# Replacements in an antibody Fv against an HTH arsR-type domain-containing protein

The target, an HTH arsR-type domain-containing protein: MDLLEIFKALSNPTRLQILKGLKDPAKNFPPQDEGDVHTVGVCVSSIQEGIGLSQSTVSGYLATLQRVGLVEVRRIGQWTYYKRNEATISALAEIIGKDL

The starting Fv, numbered sequentially along each chain: VH: QVQLVQSGAEVKKPGASVKVSCKASGYTFTFYLIHWVRQAPGQGLEWMGRIGREEDQAKYAPRLQDRVTMTRDTSTSTVYMELSSLRSEDTAVYYCARQEELTFDYWGQGTTVTVSS VL: DVVMTQSPLSLPVTLGQPASISCKSSQSLLLSNGDSNLNWFQQRPGQSPRRLIYEASNRDSGVPDRFSGSGSGTDFTLKISRVEAEDVGVYYCMQYYYSRATFGQGTRLEIK

The predicted pose of the binder on its target:
């Protein structure tokens, strides 16, 4: 776990809101055409619409979050889905509460 | 406490523009989207649109998209709605509302815009 | 767009009696988690709207327990168990599960 890179990735209000939305995707994103949001995650177009970003910006933000392990990516057919990485987020919470 | 405080009433002539502001306080401004909803006299609520996280990604009702612009100023925690080419049918009370998840939890006090010749 | 249809549009009621307002959507508002995206707002005379109910049945903070919401999918009901004078106003259902928020026509509640 690269703690400094995680904090850099979190130093953006919109990336924080993407993570918050992915915690309860049924309540935060519009319906998606393919894939169950709870099993495979949320597709990029639904994240784009729910957060209110351009496609290039949302893809960049998701790539940043994925690079540091805060989200997981899954490709199924032609669709790309993102989910929170609960293991990484739980480990981060332990570090903040105990070491910082 | 969350507050949305809107600018004062406006009287405009047909063909003019109006810009209504909505100043937010009591929460982290950049965490929430703001919507605009209007209400003509004696009529129901009409959704107009919502701001984007970037200005070019605001989403507008199709009937208004050619005349409405919604922007924000993060340094003053203020959202703006500008409606151009005003018509008498645009006479209404204009509300801002904060989005929480897929609903509106707080509303501004409303701004009356009157369009008359 | 999702069309939201309320009935009745005018609801005269006697103080202390129950009131019931129906809202129907043209498309299912059922979320993947089993909840429904149906919201109720109250607008008292001369005031801005106030959220009463979210997710079909959850009362917002500070809303009296005489207000209840029910329903799922396409058919929803707002009930007031005993109408009080301060309940006078217009009630709107709303959805924002689909790409644009849409409201019902409103139900005007008055004391007769």
């Amino acid at each position: 776990m690269d703690l400094l890179e995680i904090f850099k990735a979190l130093s953006n209000p919109t990336r924080l809101q993407i993570l918050k939305g992915l915690k309860d995707p049924a309540k935060n994103f519009p319906p998606q055409d393919e894939g169950d949001v709870h099993t495979v995650g949320v597709c990029v177009s639904s994240i784009q619409e729910g957060i209110g970003l351009s496609q290039s910006t949302v893809s960049g933000y998701l790539a940043t979050l994925q690079r540091v392990g805060l989200v997981e990516v899954r490709r199924i057919g032609q669709w790309t889905y993102y989910k929170r990485n609960e293991a990484t987020i739980s480990a981060l919470a332990e570090i903040i509460g105990k070491d910082l | 406490q969350v507050q949305l405080v809107q600018s004062g009433a406006e009287v405009k002539k047909p063909g003019a523009s109006v810009k209504v502001s909505c100043k937010a306080s009591g929460y982290t401004f950049t965490f929430y989207l703001i919507h605009w909803v209007r209400q003509a006299p004696g009529q129901g609520l009409e959704w107009m649109g919502r701001i984007g996280r970037e200005e070019d990604q605001a989403k507008y009702a199709p009937r208004l998209q050619d005349r409405v612009t919604m922007t924000r100023d993060t340094s003053t925690s203020t959202v703006y709605m500008e409606l151009s080419s005003l018509r008498s049918e645009d006479t209404a009370v204009y509300y801002c509302a904060r989005q929480e998840e897929l609903t509106f939890d707080y509303w501004g006090q409303g701004t009356t815009v009157t369009v008359s010749s | 767009d999702v069309v939201m249809t309320q009935s009745p549009l005018s609801l005269p009621v006697t103080l202390g009696q129950p009131a019931s307002i129906s809202c129907k959507s043209s498309q299912s508002l059922l979320l993947s988690n089993g909840d429904s995206n149906l919201n109720w707002f109250q607008q008292r005379p001369g005031q801005s709207p106030r959220r009463l109910i979210y997710e079909a049945s959850n009362r917002d903070s500070g809303v009296p327990d005489r207000f209840s919401g029910s329903g799922s999918g396409t058919d929803f009901t707002l009930k007031i168990s005993r109408v009080e004078a301060e309940d006078v106003g217009v009630y709107y259902c709303m959805q924002y599960y689909y790409s644009r928020a849409t409201f019902g026509q409103g139900t005007r509640l008055e004391i007769k």

All structures and outcomes here were computed, and none was measured in an assay.

1. The first mutant changed VH threonine 30, which rested against target Pro13, to isoleucine. It was predicted to bind far worse than the starting design, which remained the reference. No reliable complex emerged, but the larger, nonpolar side chain may have fitted poorly beside the proline.

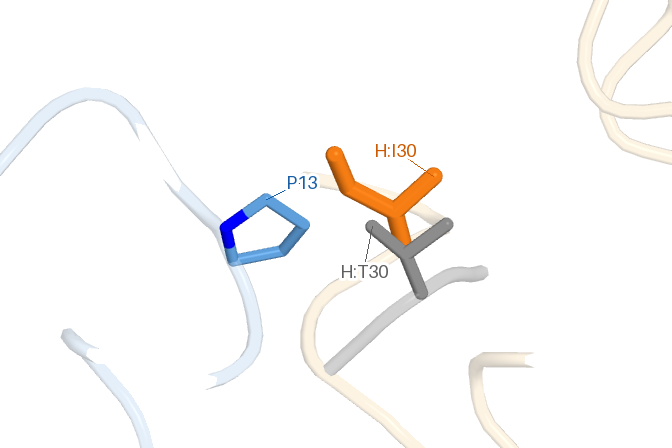
VH threonine 30 to isoleucine, with the old side chain gray, the new one orange and target Pro13 blue. Here and below, any dashes link polar atoms that lie close in one sampled model; only those that persist from model to model count as bonds in the text.

2. VH tyrosine 32 to glutamate was paired with VL serine 99 to glycine. The tyrosine had no consistent target contact, and the serine grazed target Glu49. The pair came out far behind in the prediction. Lost contacts hardly explained this, though either replacement could have loosened its loop.

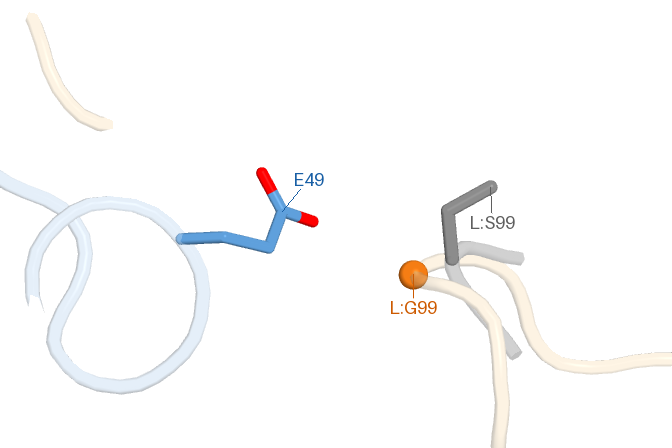
VL serine 99 to glycine near target Glu49, overlaid on the reference pose.

3. VL serine 32, hydrogen-bonded to target His38, became leucine, and VL serine 99, brushing target Glu49, became tyrosine. This was computed to be strongly unfavorable. Leucine could not keep the hydrogen bond, but the tyrosine's bulk may also have mattered.

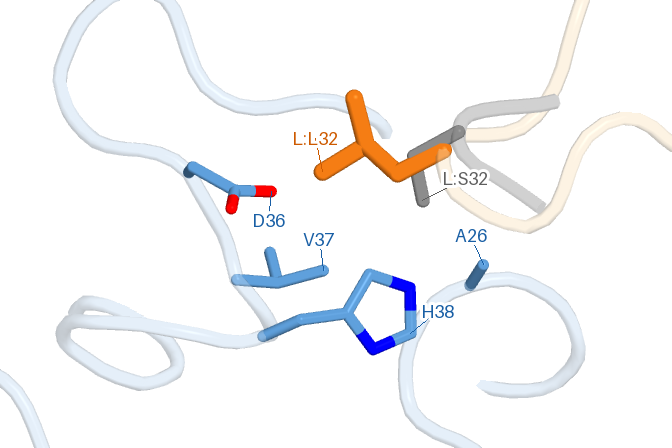
VL serine 32 to leucine, with target Ala26, Asp36, Val37 and His38.

4. VH leucine 33 to phenylalanine came with VL serine 32 to asparagine. The leucine lightly touched target Gly50 and Ile51, while the serine bonded to target His38. Predicted binding was much worse. A rigid ring may have crowded the target, although its effect was not isolated.

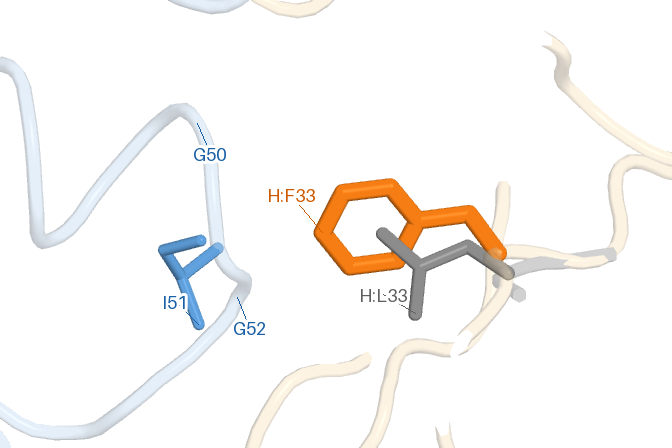
VH leucine 33 to phenylalanine near target Gly50, Ile51 and Gly52, overlaid on the reference pose.

5. VH phenylalanine 31, which lay against target Pro13, Leu16 and Gln17, became asparagine, and VL serine 32, the partner of target His38, became tyrosine. Together they were predicted to be very damaging. Lost aromatic packing on the helix and added bulk in CDR-L1 were both plausible causes.

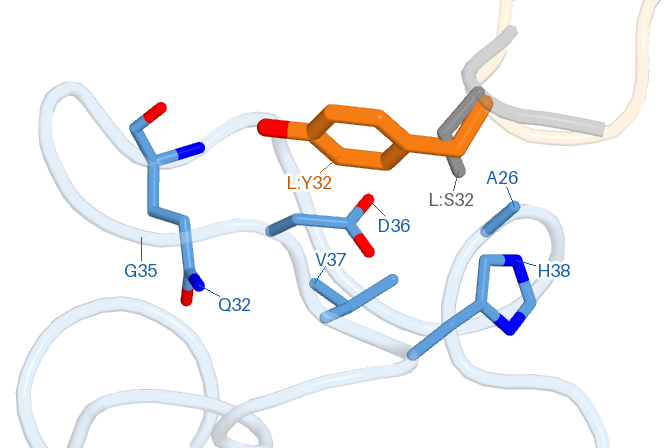
VL serine 32 to tyrosine, with target Ala26 and Gly35 through His38.

6. This mutant changed VH leucine 33, at the edge of target Gly50 and Ile51, to tyrosine, and VH leucine 102, against target Lys27 and Asn28, to tryptophan. It fell far behind the reference in the prediction. The Fv could not be placed with confidence, perhaps because one or both rings lacked room.

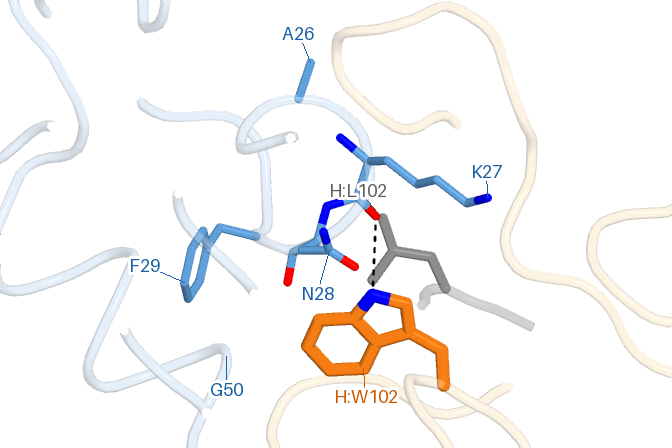
VH leucine 102 to tryptophan, with target Ala26 through Phe29 and Gly50.

7. VH phenylalanine 31 to arginine, made alone, replaced the ring covering target Pro13, Leu16 and Gln17. The computed effect was highly unfavorable. That largely nonpolar patch probably suited a ring better than a flexible, charged chain.

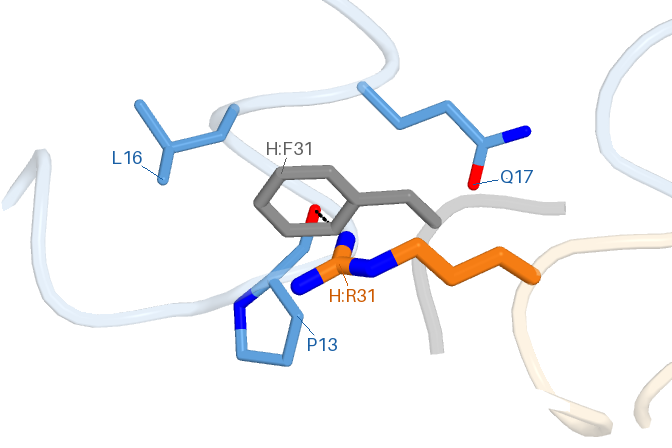
VH phenylalanine 31 to arginine, with target Pro13, Leu16 and Gln17.

8. VH glutamate 101, which leaned on target Lys27 near the like-charged target Asp24, became serine. The mutant was predicted to bind much worse. Any relief of repulsion was apparently outweighed, perhaps by the loss of a long acidic side chain beside the lysine.

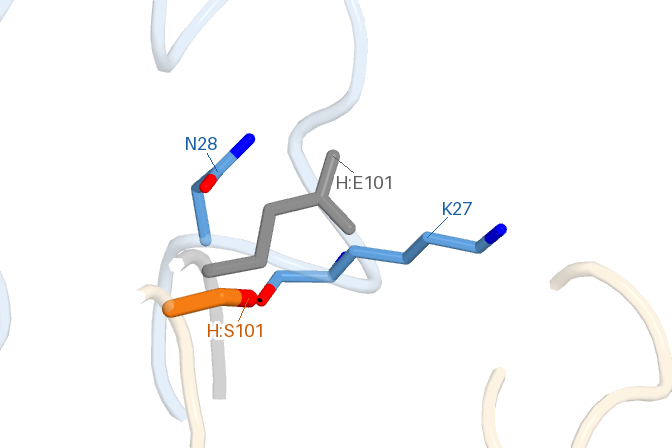
VH glutamate 101 to serine, with target Lys27 and Asn28.

9. VH glutamate 101 to leucine and VL serine 32 to aspartate altered the contacts with target Lys27 and His38, respectively. The combination was computed to be very unfavorable. It removed a negative charge near the lysine and added one near target Asp36, and either could have hurt.

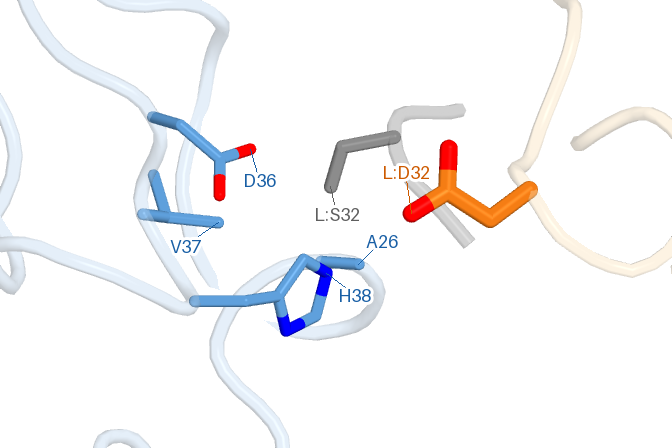
VL serine 32 to aspartate near target Asp36, Val37 and His38, overlaid on the reference pose.

10. VH glutamate 101, beside target Lys27, was next changed to threonine. The prediction put this mutant far behind, with no dependable binding geometry. As with serine, a short hydroxyl side chain seemed a poor substitute for the carboxylate.

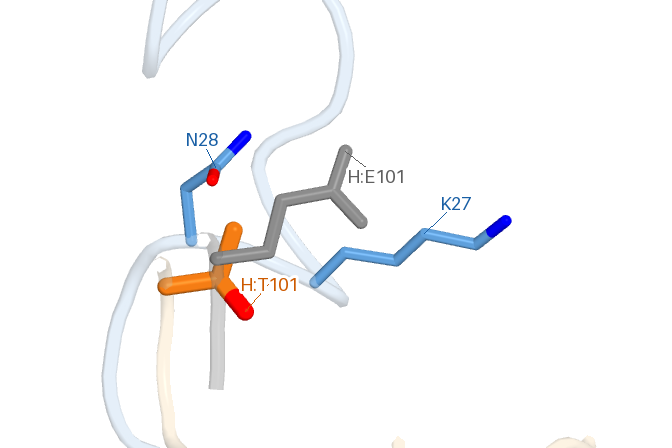
VH glutamate 101 to threonine, with target Lys27 and Asn28.

11. In CDR-L1, VL serine 32 became histidine and VL asparagine 33 became valine; they had contacted target His38 and Ala26, respectively. The double replacement was predicted to be severely damaging. Altered hydrogen bonding or loop shape might have been responsible, but neither position could be singled out.

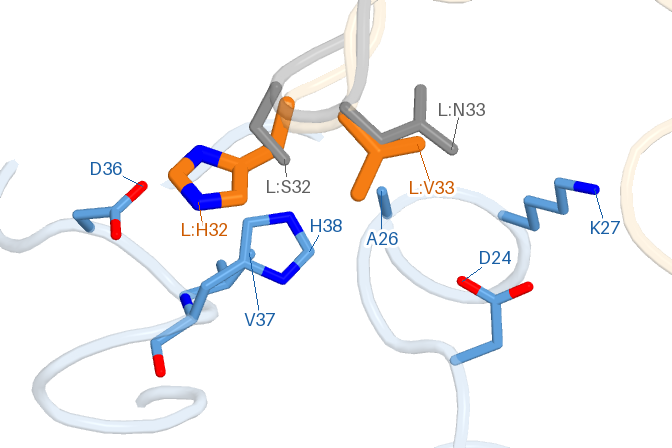
VL serine 32 to histidine and asparagine 33 to valine near target Asp24, Ala26 and His38, overlaid on the reference pose.

12. VH arginine 53 to glutamine accompanied VH glutamate 101 to methionine. The arginine lay across target Thr14, Gln17 and Ile51 through Leu53, bonding to the backbone of Ile51 and Gly52, while the glutamate met target Lys27. Modelled binding was far worse. Given the earlier mutants at VH position 101, losing the glutamate may have been enough.

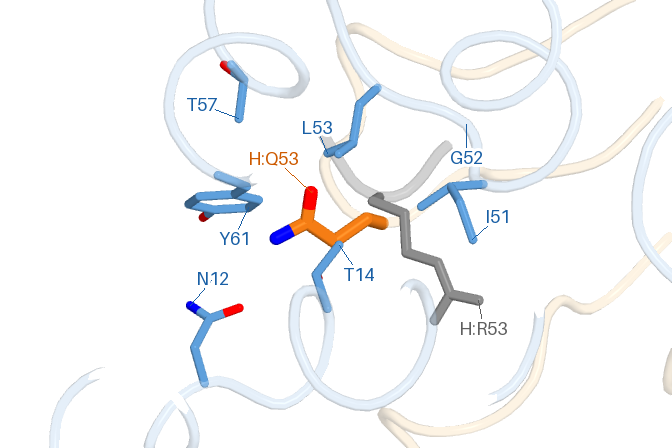
VH arginine 53 to glutamine near target Thr14 and Ile51 through Leu53, overlaid on the reference pose.

13. VH glutamate 101 to valine replaced the neighbor of target Lys27 and Asp24 with a small hydrophobic residue. This was computed to be strongly unfavorable. Polar and nonpolar substitutes had now fared alike, suggesting that glutamate's charge or reach mattered.

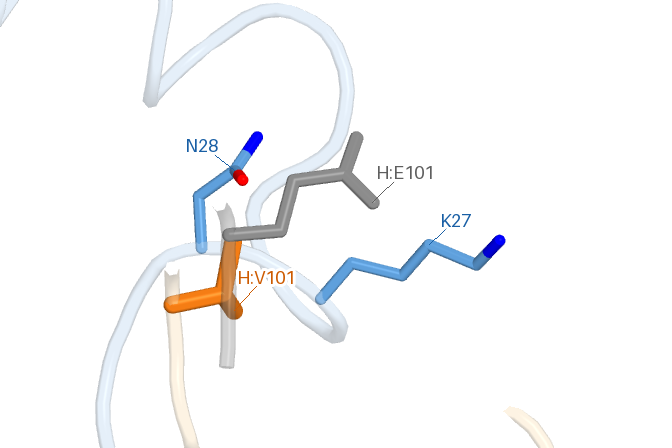
VH glutamate 101 to valine, with target Lys27 and Asn28.

14. VH arginine 50, hydrogen-bonded to the backbone of target Glu49, became phenylalanine, and VL serine 32, bonded to target His38, became isoleucine. The mutant came out far behind in the prediction. Neither new side chain could form those bonds, which probably contributed.

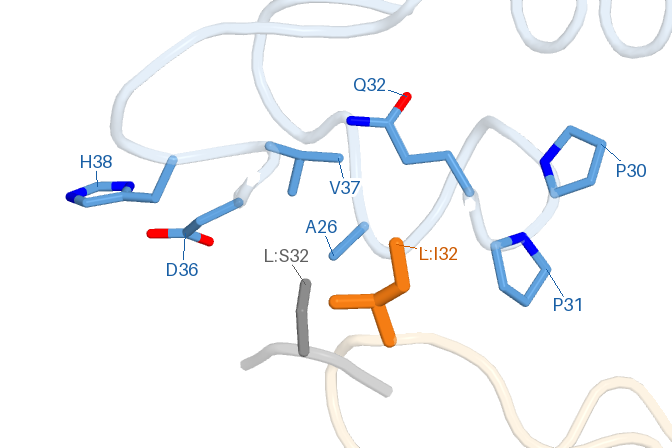
VL serine 32 to isoleucine, with target Ala26, Pro30, Pro31 and Asp36 through His38.

15. VL serine 32, the partner of target His38, was changed on its own to lysine. The replacement was predicted to be very damaging, so the starting design was still the reference. The complex was too uncertain to interpret, though a positive charge may have been unwelcome beside the histidine.

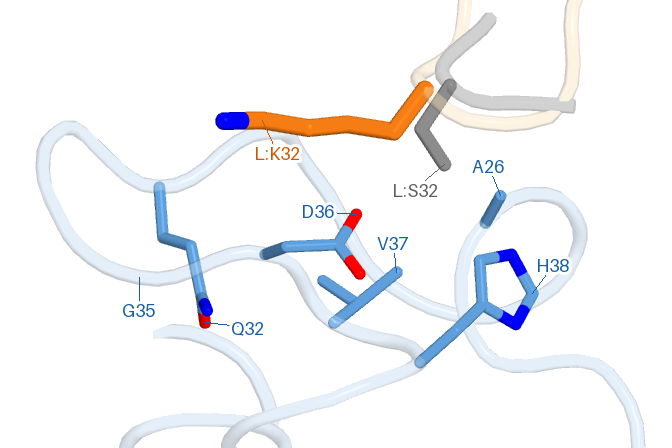
VL serine 32 to lysine, with target Ala26 and Gly35 through His38.

16. VH arginine 53 to glutamine was combined with VL serine 99 to isoleucine. The arginine spanned target Thr14, Gln17 and Ile51 through Leu53, and the serine just reached target Glu49. This mutant was predicted to bind better and became the reference. VH Gln53 packed against target Thr14, Gln17 and Ile51, hydrogen-bonded to Gln17, and made backbone-to-backbone bonds with Ile51 and Gly52. Next door, VH Glu54 gained hydrogen bonds to target Gly52 and Ser54, although VH Phe31 lost touch with target Gln17. VL Ile99 settled against target Pro30 and Glu49. Closer pairing of CDR-H2 with the target loop, the added nonpolar packing, or both could have explained the gain.

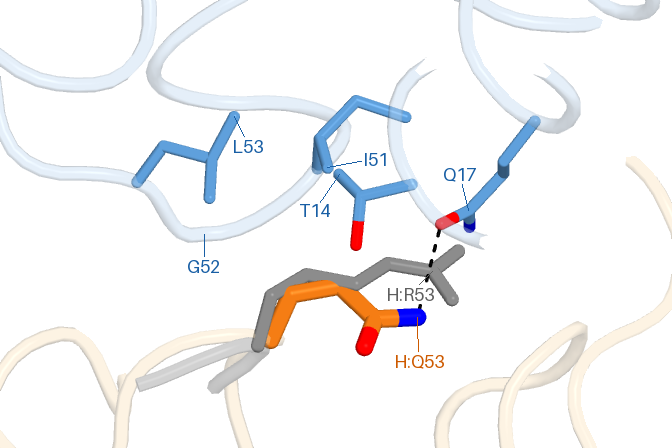
VH arginine 53 to glutamine, with target Thr14, Gln17 and Ile51 through Leu53.

17. VL serine 32, still bonded to target His38, became glutamine. The replacement was computed to be favorable and was carried forward. VL Gln32 traded the histidine contact for hydrogen bonds to the backbone of target Gly35 and Val37, and it also lay against Val37. A neutral amide with this reach probably suited the exposed backbone. The other replacements here had been made in the starting design, mostly in pairs, so the comparison was imperfect.

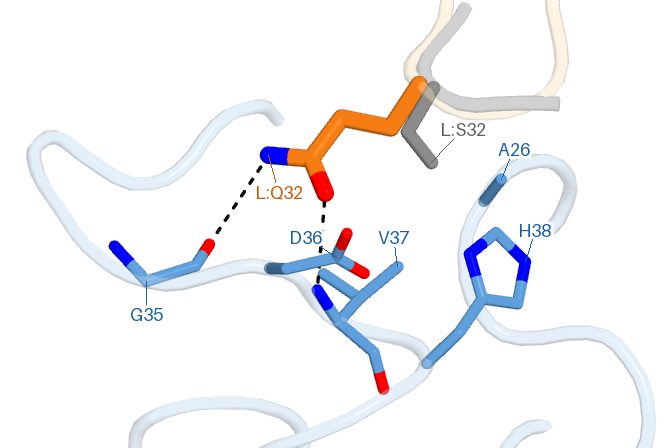
VL serine 32 to glutamine, with target Ala26 and Gly35 through His38.

18. VL leucine 31, in glancing contact with target Ala26, became asparagine. The mutant came out ahead in the prediction and became the reference. VL Asn31 sat against Ala26, VL Asn33 gained hydrogen bonds to target Asp24 and His38, and VL Ile99 renewed its contact with target Pro30. Since the new bonds came from a nearby residue, the replacement may have worked by helping CDR-L1 seat itself.

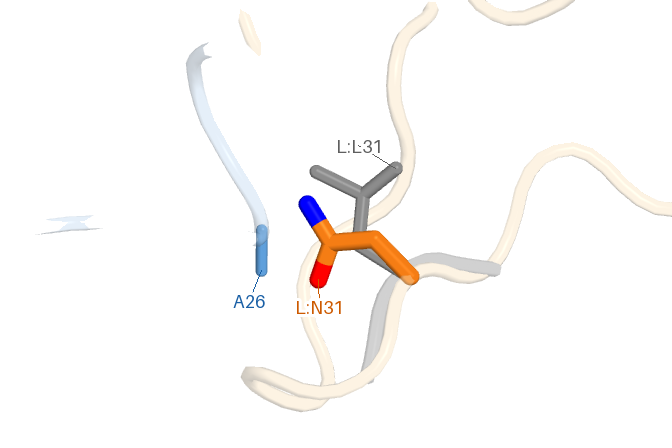
VL leucine 31 to asparagine, with target Ala26.

The best design overall was mutant 18: VH: QVQLVQSGAEVKKPGASVKVSCKASGYTFTFYLIHWVRQAPGQGLEWMGRIGQEEDQAKYAPRLQDRVTMTRDTSTSTVYMELSSLRSEDTAVYYCARQEELTFDYWGQGTTVTVSS VL: DVVMTQSPLSLPVTLGQPASISCKSSQSLLNQNGDSNLNWFQQRPGQSPRRLIYEASNRDSGVPDRFSGSGSGTDFTLKISRVEAEDVGVYYCMQYYYIRATFGQGTRLEIK

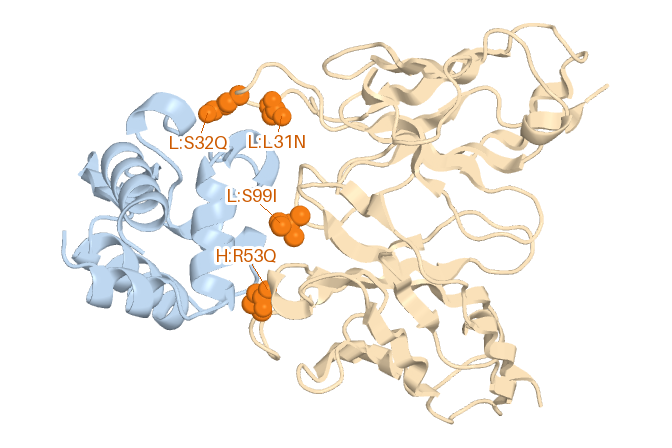
The final complex, with the target pale blue, the Fv pale orange and the side chains that differ from the start as orange spheres.

This design carried VH Gln53 with VL Asn31, Gln32 and Ile99, and was predicted to bind far better than the start.

In VH, the predictions favored hydrogen bonding along target Glu49 through Ser54, largely to its backbone, from Arg50, Gln53 and Glu54. They also favored keeping the small VH Thr30 and aromatic VH Phe31 at target Pro13. Target Lys27 was best served by the acidic VH Glu101, alongside packing from VH Leu102 and a salt bridge from VL Glu55.

In VL, they favored neutral amides at positions 31 to 33, facing target Asp24, Ala26 and Gly35 through His38. VL Tyr97, Tyr98 and Ile99 supplied nonpolar surface for target Pro30 and Pro31, although the benefit of Ile99 was never separated from that of VH Gln53.

The clearest things to avoid, by prediction, were isoleucine at VH 30, arginine at VH 31, small neutral residues at VH 101 and lysine at VL 32. Aromatic replacements at VH 33, 50 and 102 also looked risky, but were tested only in pairs.